# A nanobody against a DUF4160 protein, substitution by substitution

The starting design is a 119-residue nanobody (VHH), modelled against a helix and neighbouring loops of a DUF4160 domain-containing protein from Hyphomicrobiales.

Target sequence: MPEIVRLNQCRICIYPGDHVPPHFHVRGPGWTASIQIGSFQVLKGSGPKSALEEAIRWARMPANLHRLCDEWRRLNERD

Starting design: QVQLVESGGGVVQPGRSLRLSCAASGFTFSGFAMGWYRQAPGKQRELVAYIYAGVNIGRYADSVKGRFTISRDNSKNTMYLQMNSLKPEDTAVYYCARRLYSRRREDYWGQGTQVTVSS

Predicted structure:
């Protein structure tokens, strides 16, 4: 499981073989959502607003954004 | 159809700067990571700089770190490469490319622009 980080209300994951645009998954008990890297728009799924906001706050921090971008490239872009 | 057109190449002396541009059309530019590649005669193409989709975050080959800066303006469908402190070893044809995400190689290239650094 390519879990990037576990937060208070959710986990953030990036999976290999995923489709464009680059995104990360936010998962919690009984729910999952995917959020586009950069725009932070929800692409698919849903979750508690507070959990999604926690995930986005984490993802917006510069070091964390760089990590998400690098992990998406590592798992989904080769050459 | 996807089109990528490079511009900004030229002949310059060592230590000088050039700015390359890549005008993109035929696709949703902001949704794709983009790259600058270069190829010197008799050598394999190499990735010089890479910019993530939707963000101005770049990654660089070790040989150009600190000298080159990649950027994008999604409102103009244009990617840039600012090349400072140019060296003779930077001489090459420079290509922009759209990156595929699903383990496929880049499938779209521009025609290239020549950069020549000589004294």
């Amino acid at each position: 499981m390519p879990e990037i980080v576990r937060l208070n209300q959710c986990r953030i994951c990036i999976y290999p073989g995923d489709h464009v645009p680059p995104h990360f998954h936010v998962r919690g008990p009984g729910w999952t959502a995917s959020i586009q890297i950069g725009s932070f728009q929800v692409l698919k799924g849903s979750g508690p607003k507070s959990a999604l906001e926690e995930a986005i706050r984490w993802a917006r921090m510069p070091a964390n954004l760089h990590r998400l971008c690098d992990e998406w490239r590592r798992l989904n872009e080769r050459d | 159809q996807v089109q990528l057109v490079e511009s900004g190449g030229g002949v310059v002396q060592p230590g000088r700067s050039l700015r390359l541009s890549c005008a993109a059309s035929g696709f949703t530019f902001s949704g794709f990571a983009m790259g600058w590649y270069r190829q010197a005669p008799g050598k394999q193409r190499e990735l010089v700089a890479y910019i993530y989709a939707g963000v101005n975050i770049g990654r660089y080959a070790d040989s150009v770190k600190g000298r080159f800066t990649i950027s994008r303006d999604n409102s103009k469908n244009t990617m840039y490469l600012q090349m400072n402190s140019l060296k003779p070893e930077d001489t090459a044809v420079y290509y922009c490319a759209r990156r595929l995400y699903s383990r496929r190689r880049e499938d779209y290239w521009g025609q290239g622009t020549q950069v020549t650094v000589s004294s």

All structures and binding effects here are predictions, not experimental findings. Numbering is sequential along each chain, without an antibody scheme.

The binder's CDR2 lies along the helix. Tyr50 packs against target Arg73 and Glu77, hydrogen-bonding to the latter, while Tyr52 covers target Cys69, Asp70 and Arg73 and hydrogen-bonds to Asp70. In CDR3, Tyr101 rests among target Val20, Pro22, Trp72 and Glu77.

Each variant is made from, and compared with, the incumbent: the best design so far. Substitutions are always in the binder.

## R103Y and R104G

The predicted outcome of R103Y with R104G is a loss of affinity. Both CDR3 arginines only graze target Arg78, and the variant cannot be placed reliably, so contacts do not explain the loss.

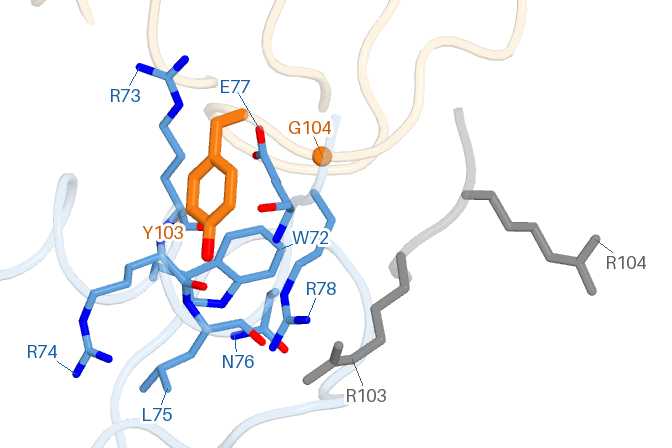
R103Y and R104G overlaid on the incumbent's pose near target Trp72 to Arg78, with old side chains gray, new ones orange and target residues blue. The close-ups each come from a single predicted structure, whose polar contacts are dashed; some don't hold up in repeat predictions, and the text doesn't count them.

## Y50Q and R103Q

For Y50Q with R103Q, the computed verdict is a loss. The variant's pose is uncertain, but glutamine plausibly cannot replace the broad ring that Tyr50 lays against target Arg73 and Glu77.

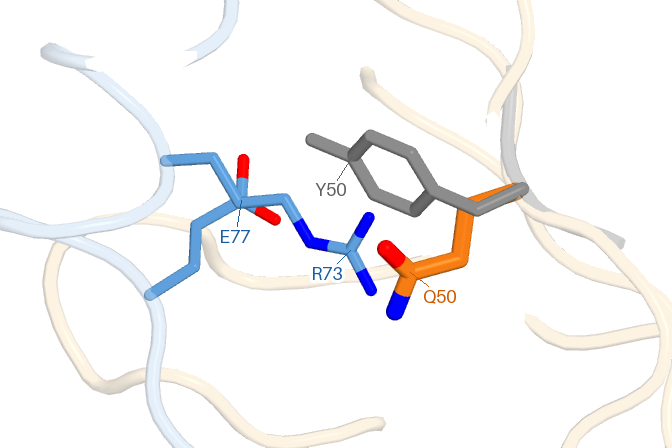
Y50Q overlaid on the incumbent's pose, beside target Arg73 and Glu77.

## Y50W and R105Q

With Y50W and R105Q present, modelled binding appears diminished, and no dependable pose emerges. Binder Arg105 has no stable contact to lose, so suspicion falls on tryptophan, which is bulkier than tyrosine and lacks its hydroxyl for target Glu77.

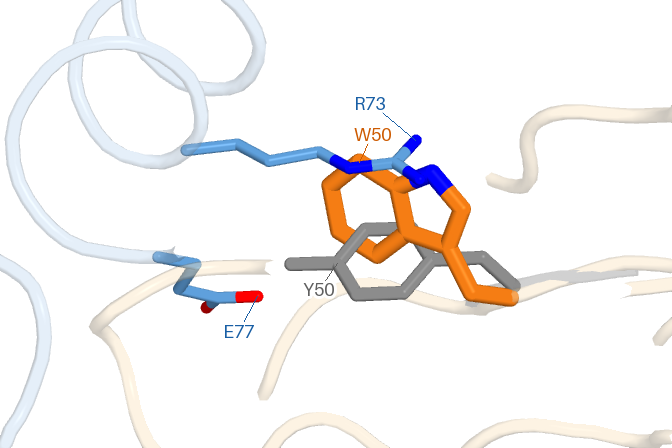
Y50W overlaid on the incumbent's pose, beside target Arg73 and Glu77.

## Y52W and Y101L

Engineered into the incumbent, Y52W and Y101L are predicted to loosen binding. Two well-packed tyrosines go at once, including one bonded to target Asp70. Either could matter, and the new arrangement is unresolved.

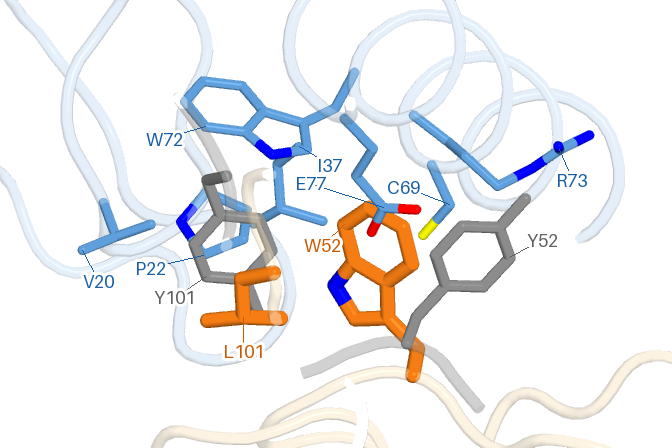
Y52W and Y101L among target Val20, Pro22, Cys69, Trp72 and Arg73.

## A53G and N56D

A53G with N56D gives a predicted drop in affinity, with no trustworthy pose. Glycine removes the methyl group resting on target Pro22 and may make CDR2 floppier. Binder Asn56 has no lasting contact, leaving the added charge's role unclear.

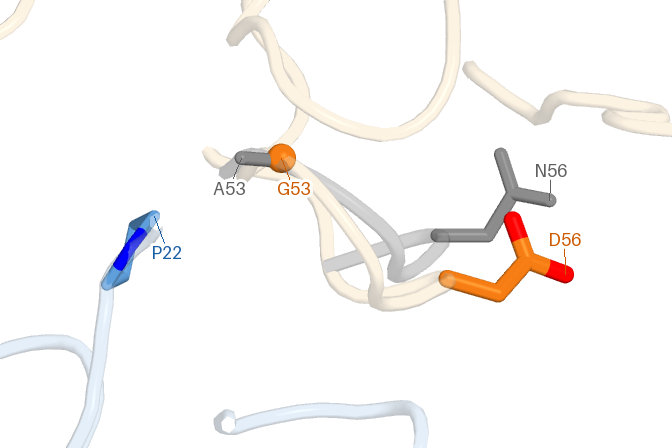
A53G and N56D with target Pro22.

## R59G and Y101L

The modelled verdict on R59G with Y101L is a loss. Binder Arg59 hydrogen-bonds to target His66 and forms a salt bridge with Asp70; glycine has no side chain for either job. The binder's Tyr101 ring also disappears, and the pose is too uncertain to apportion blame.

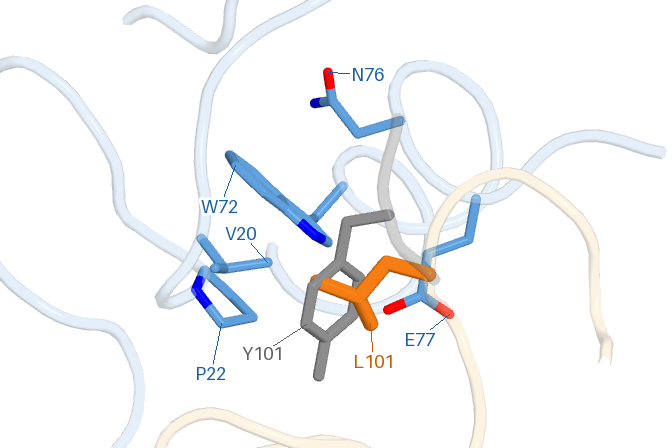
Y101L among target Val20, Pro22, Trp72 and Glu77.

## Y101M and R103E

In the presence of Y101M and R103E, predicted binding appears weaker. Flexible methionine replaces a packed ring, and a charge reverses near target Arg78. Without a reliable pose, the cause stays open.

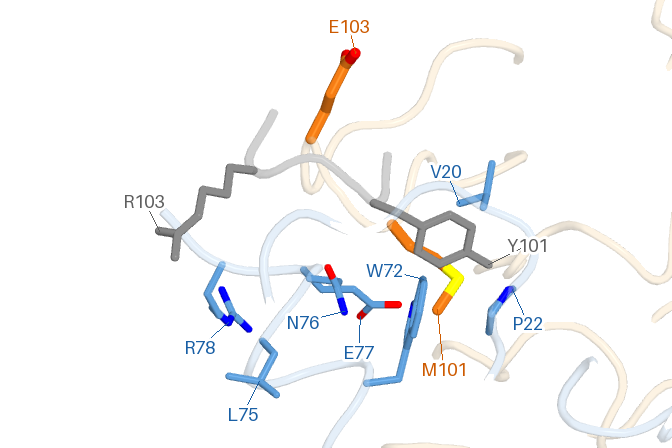
Y101M and R103E with target Val20, Trp72, Glu77 and Arg78.

## Y52Q and R105K

Introducing Y52Q and R105K loosens predicted binding greatly and leaves no convincing pose. Lysine conserves the charge at a position without steady contact, so losing the Tyr52 ring from the target helix is the likelier cause.

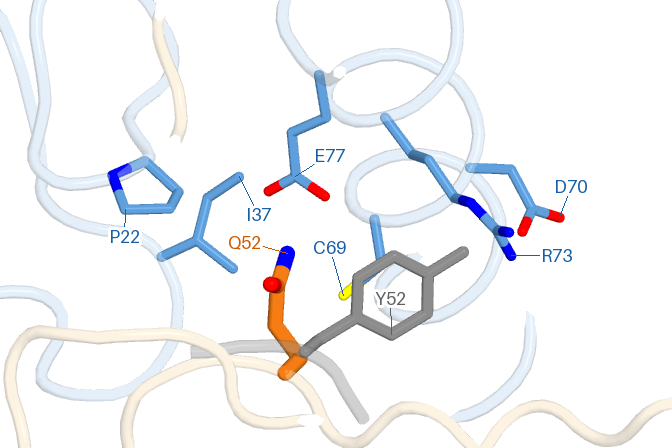
Y52Q beside target Cys69, Asp70 and Arg73.

## I57H and R105E

For I57H with R105E, the expected outcome is lower affinity. Binder Ile57 leans on target Leu65 and His66, which may suit a more polar histidine less well. The variant's placement is uncertain, however, and the charge reversal could contribute.

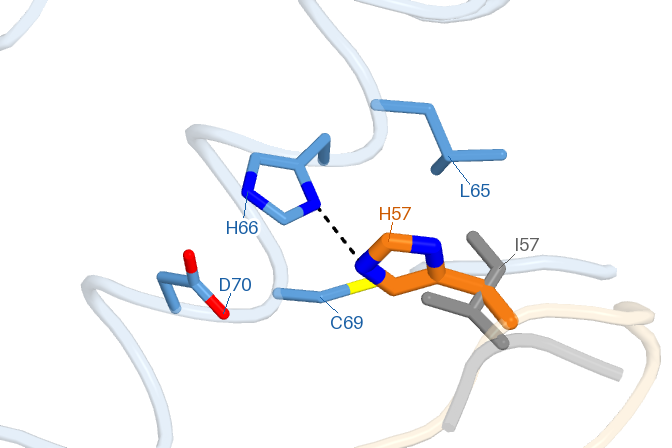
I57H beside target Leu65 and His66.

## G31E and L100P

The computed verdict on G31E with L100P is a gain. In CDR1, Gly31 only brushes target Pro21 and Pro22, whereas glutamate has a side chain to lay against Pro21. In CDR3, Leu100 scarcely reaches target Glu77, while Pro100 makes a backbone-to-backbone hydrogen bond with target Arg78, perhaps helped by a stiffer loop.

Binder Arg105 now sits near the like-charged target Arg78, a possible cost. Both substitutions carry forward.

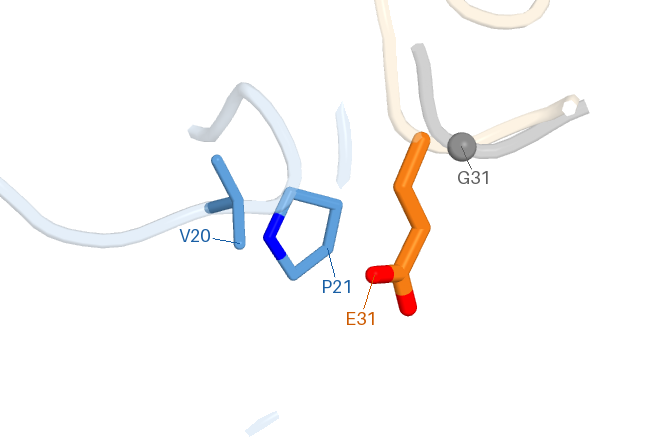
G31E beside target Val20 and Pro21.

## Y50D and V55A

With Y50D and V55A, modelled binding appears reduced. Asp50 loses the tyrosine's hold on target Arg73 and Glu77, and binder Arg59 loses its salt bridge to target Asp70. Ala55 finds packing on target Leu65, and binder Ser102 on target Asn76, but apparently too little to compensate.

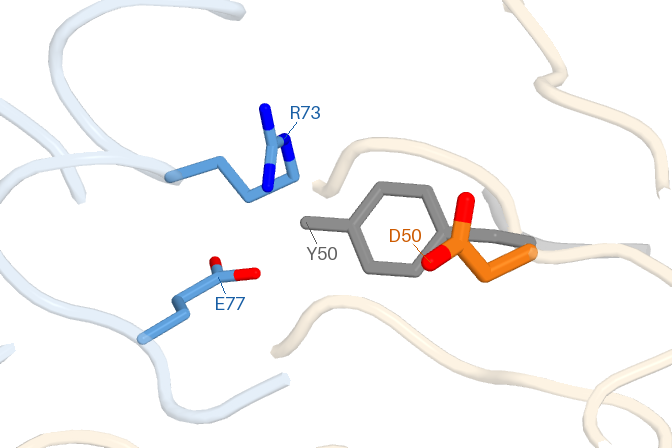
Y50D with target Arg73 and Glu77.

## V55Y and R105D

Built into the incumbent, V55Y and R105D sharply loosen predicted binding. Binder Val55 lightly touches target Gly38 and Cys69, where tyrosine may be too large. Aspartate should relieve repulsion from target Arg78, but there is no reliable pose to check either idea.

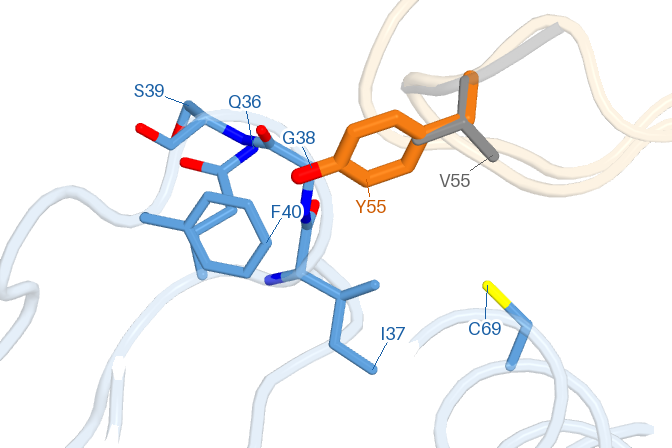
V55Y overlaid on the incumbent's pose, near target Gln36 to Phe40 and Cys69.

## Y101Q and S102I

The predicted outcome of Y101Q with S102I is a gain of affinity. Gln101 gives up packing on target Trp72, keeps Val20, and bonds through its backbone to Arg78. Ile102 retains serine's backbone bond with target Asn76 and adds packing along Asn76, Glu77 and Arg78.

The rest of CDR3 engages too: Arg99 forms a salt bridge with target Glu77, Asp107 forms one with target Arg78, and the Arg104 backbone bonds to that same arginine. Binder Arg105 no longer crowds it. This wider grip may outweigh the lost ring, and both substitutions carry forward.

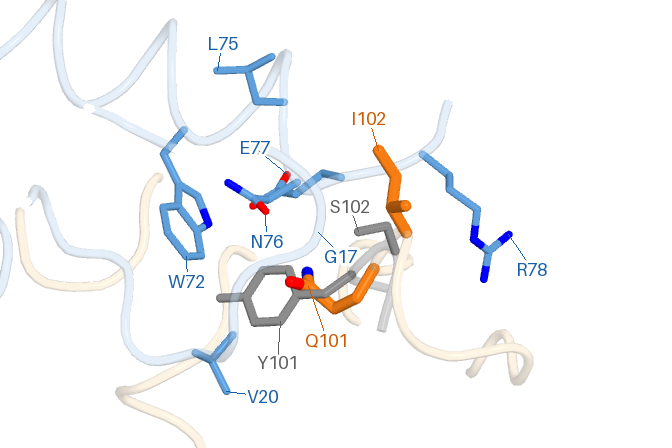
Y101Q and S102I with target Val20, Trp72 and Asn76 to Arg78.

## P100L and Q101F

For P100L with Q101F, the modelled verdict is a large loss. Leu100 keeps proline's contacts with target Arg78, so that backbone bond does not require proline. Phe101 packs against target Val20 and Glu77 but drops its bond to Arg78, and binder Asp107 loses its salt bridge. A shift of the whole loop may be responsible.

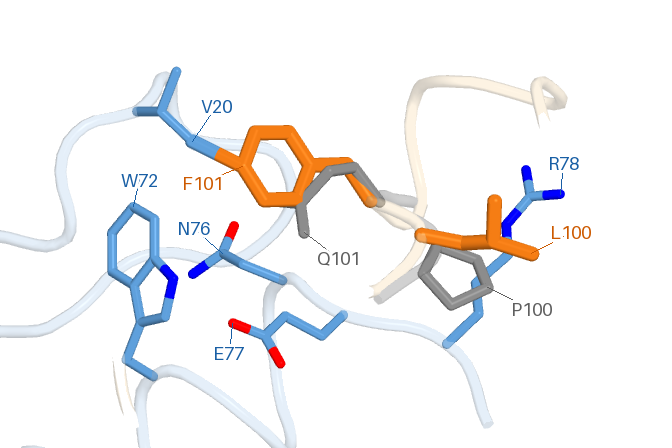
P100L and Q101F with target Val20, Trp72, Glu77 and Arg78.

## I102R and R104E

In the presence of I102R and R104E, predicted binding appears enhanced. Arg102 packs less widely than isoleucine but keeps its hold on target Asn76 and adds a hydrogen bond to the backbone of target Leu75. Arginine generally suits the exposed carbonyls at a helix end.

Glu104 preserves the backbone bond to target Arg78, with a charge that probably suits this neighbour better. Although binder Gln101 loses its own bond to that arginine, both substitutions carry forward.

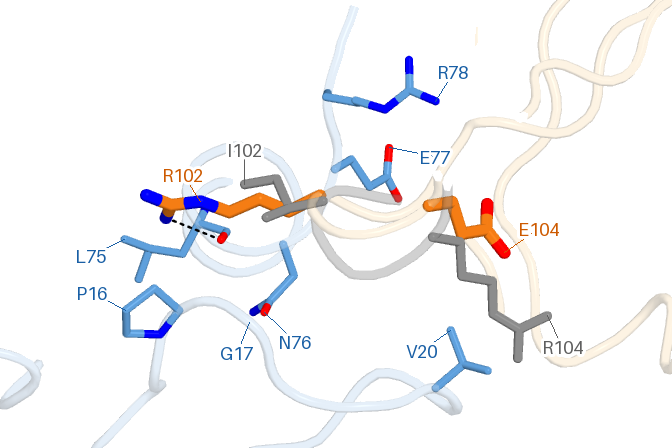
I102R and R104E near target Leu75 to Arg78.

## Q101L and E106R

Engineered into the incumbent, Q101L and E106R roughly preserve predicted binding. Leucine rests on target Val20 as glutamine does, suggesting the amide is dispensable. Arg106 turns a glancing contact with target Arg78 into a backbone hydrogen bond, without evident net benefit. The incumbent stays.

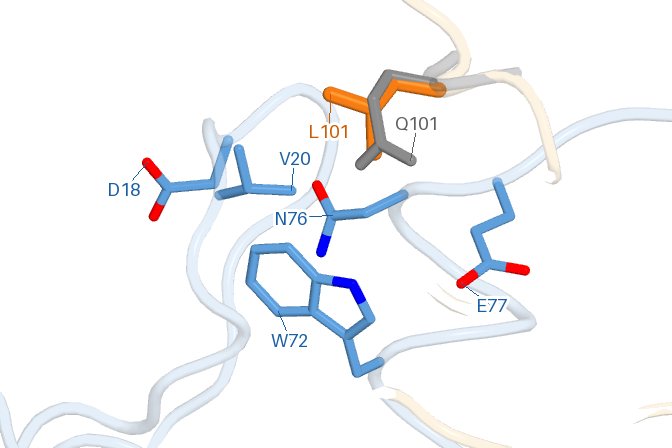
Q101L with target Val20, Trp72 and Asn76.

## Q101H and D107Q

The expected outcome of Q101H with D107Q is a loss of affinity. His101 leaves target Val20 for Asn76 and the backbone of Asp18. Neutral Gln107 cannot keep the salt bridge to target Arg78, and binder Arg99 loses its bridge to target Glu77, which together may explain the decline.

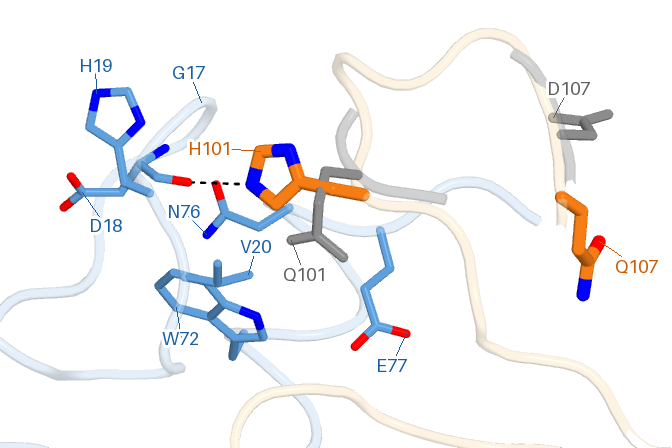
Q101H and D107Q with target Asp18, Val20, Asn76 and Glu77.

## The resulting design

The best design carries G31E, L100P, Y101Q, S102R (by way of isoleucine) and R104E. It is predicted to bind far better than the start, with a confidently modelled interface.

Final design: QVQLVESGGGVVQPGRSLRLSCAASGFTFSEFAMGWYRQAPGKQRELVAYIYAGVNIGRYADSVKGRFTISRDNSKNTMYLQMNSLKPEDTAVYYCARRPQRREREDYWGQGTQVTVSS

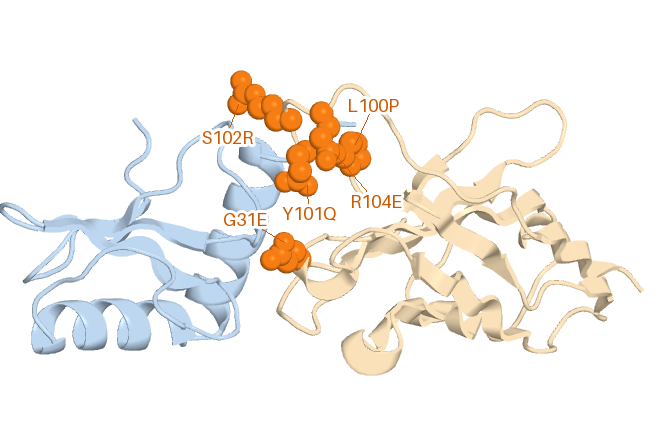
The final complex, with the target pale blue, the binder pale orange and side chains that differ from the start as orange spheres.

## What this target wants from a binder

Every variant changes two residues, so preferences at single positions are inferences. Along the target helix, the predictions favor the original CDR2: tyrosines at 50 and 52 for packing and hydrogen bonds, compact nonpolar residues at 53, 55 and 57, and Arg59 opposite target Asp70.

At the target's Val20 and Pro21, they favor side chains that supply packing, such as binder Glu31 and glutamine or leucine at 101. Around the target's tail, they favor a CDR3 that offers backbone bonds from Pro100, Arg102 and Glu104, with Arg102 also reaching the helix end. Complementary charges complete the fit: binder Arg99 for target Glu77 and Asp79, and binder Asp107 for target Arg78.

The predictions argue against replacing the CDR2 tyrosines, adding bulk at binder position 55, or making CDR3 changes that gain a local contact at the expense of the salt bridges.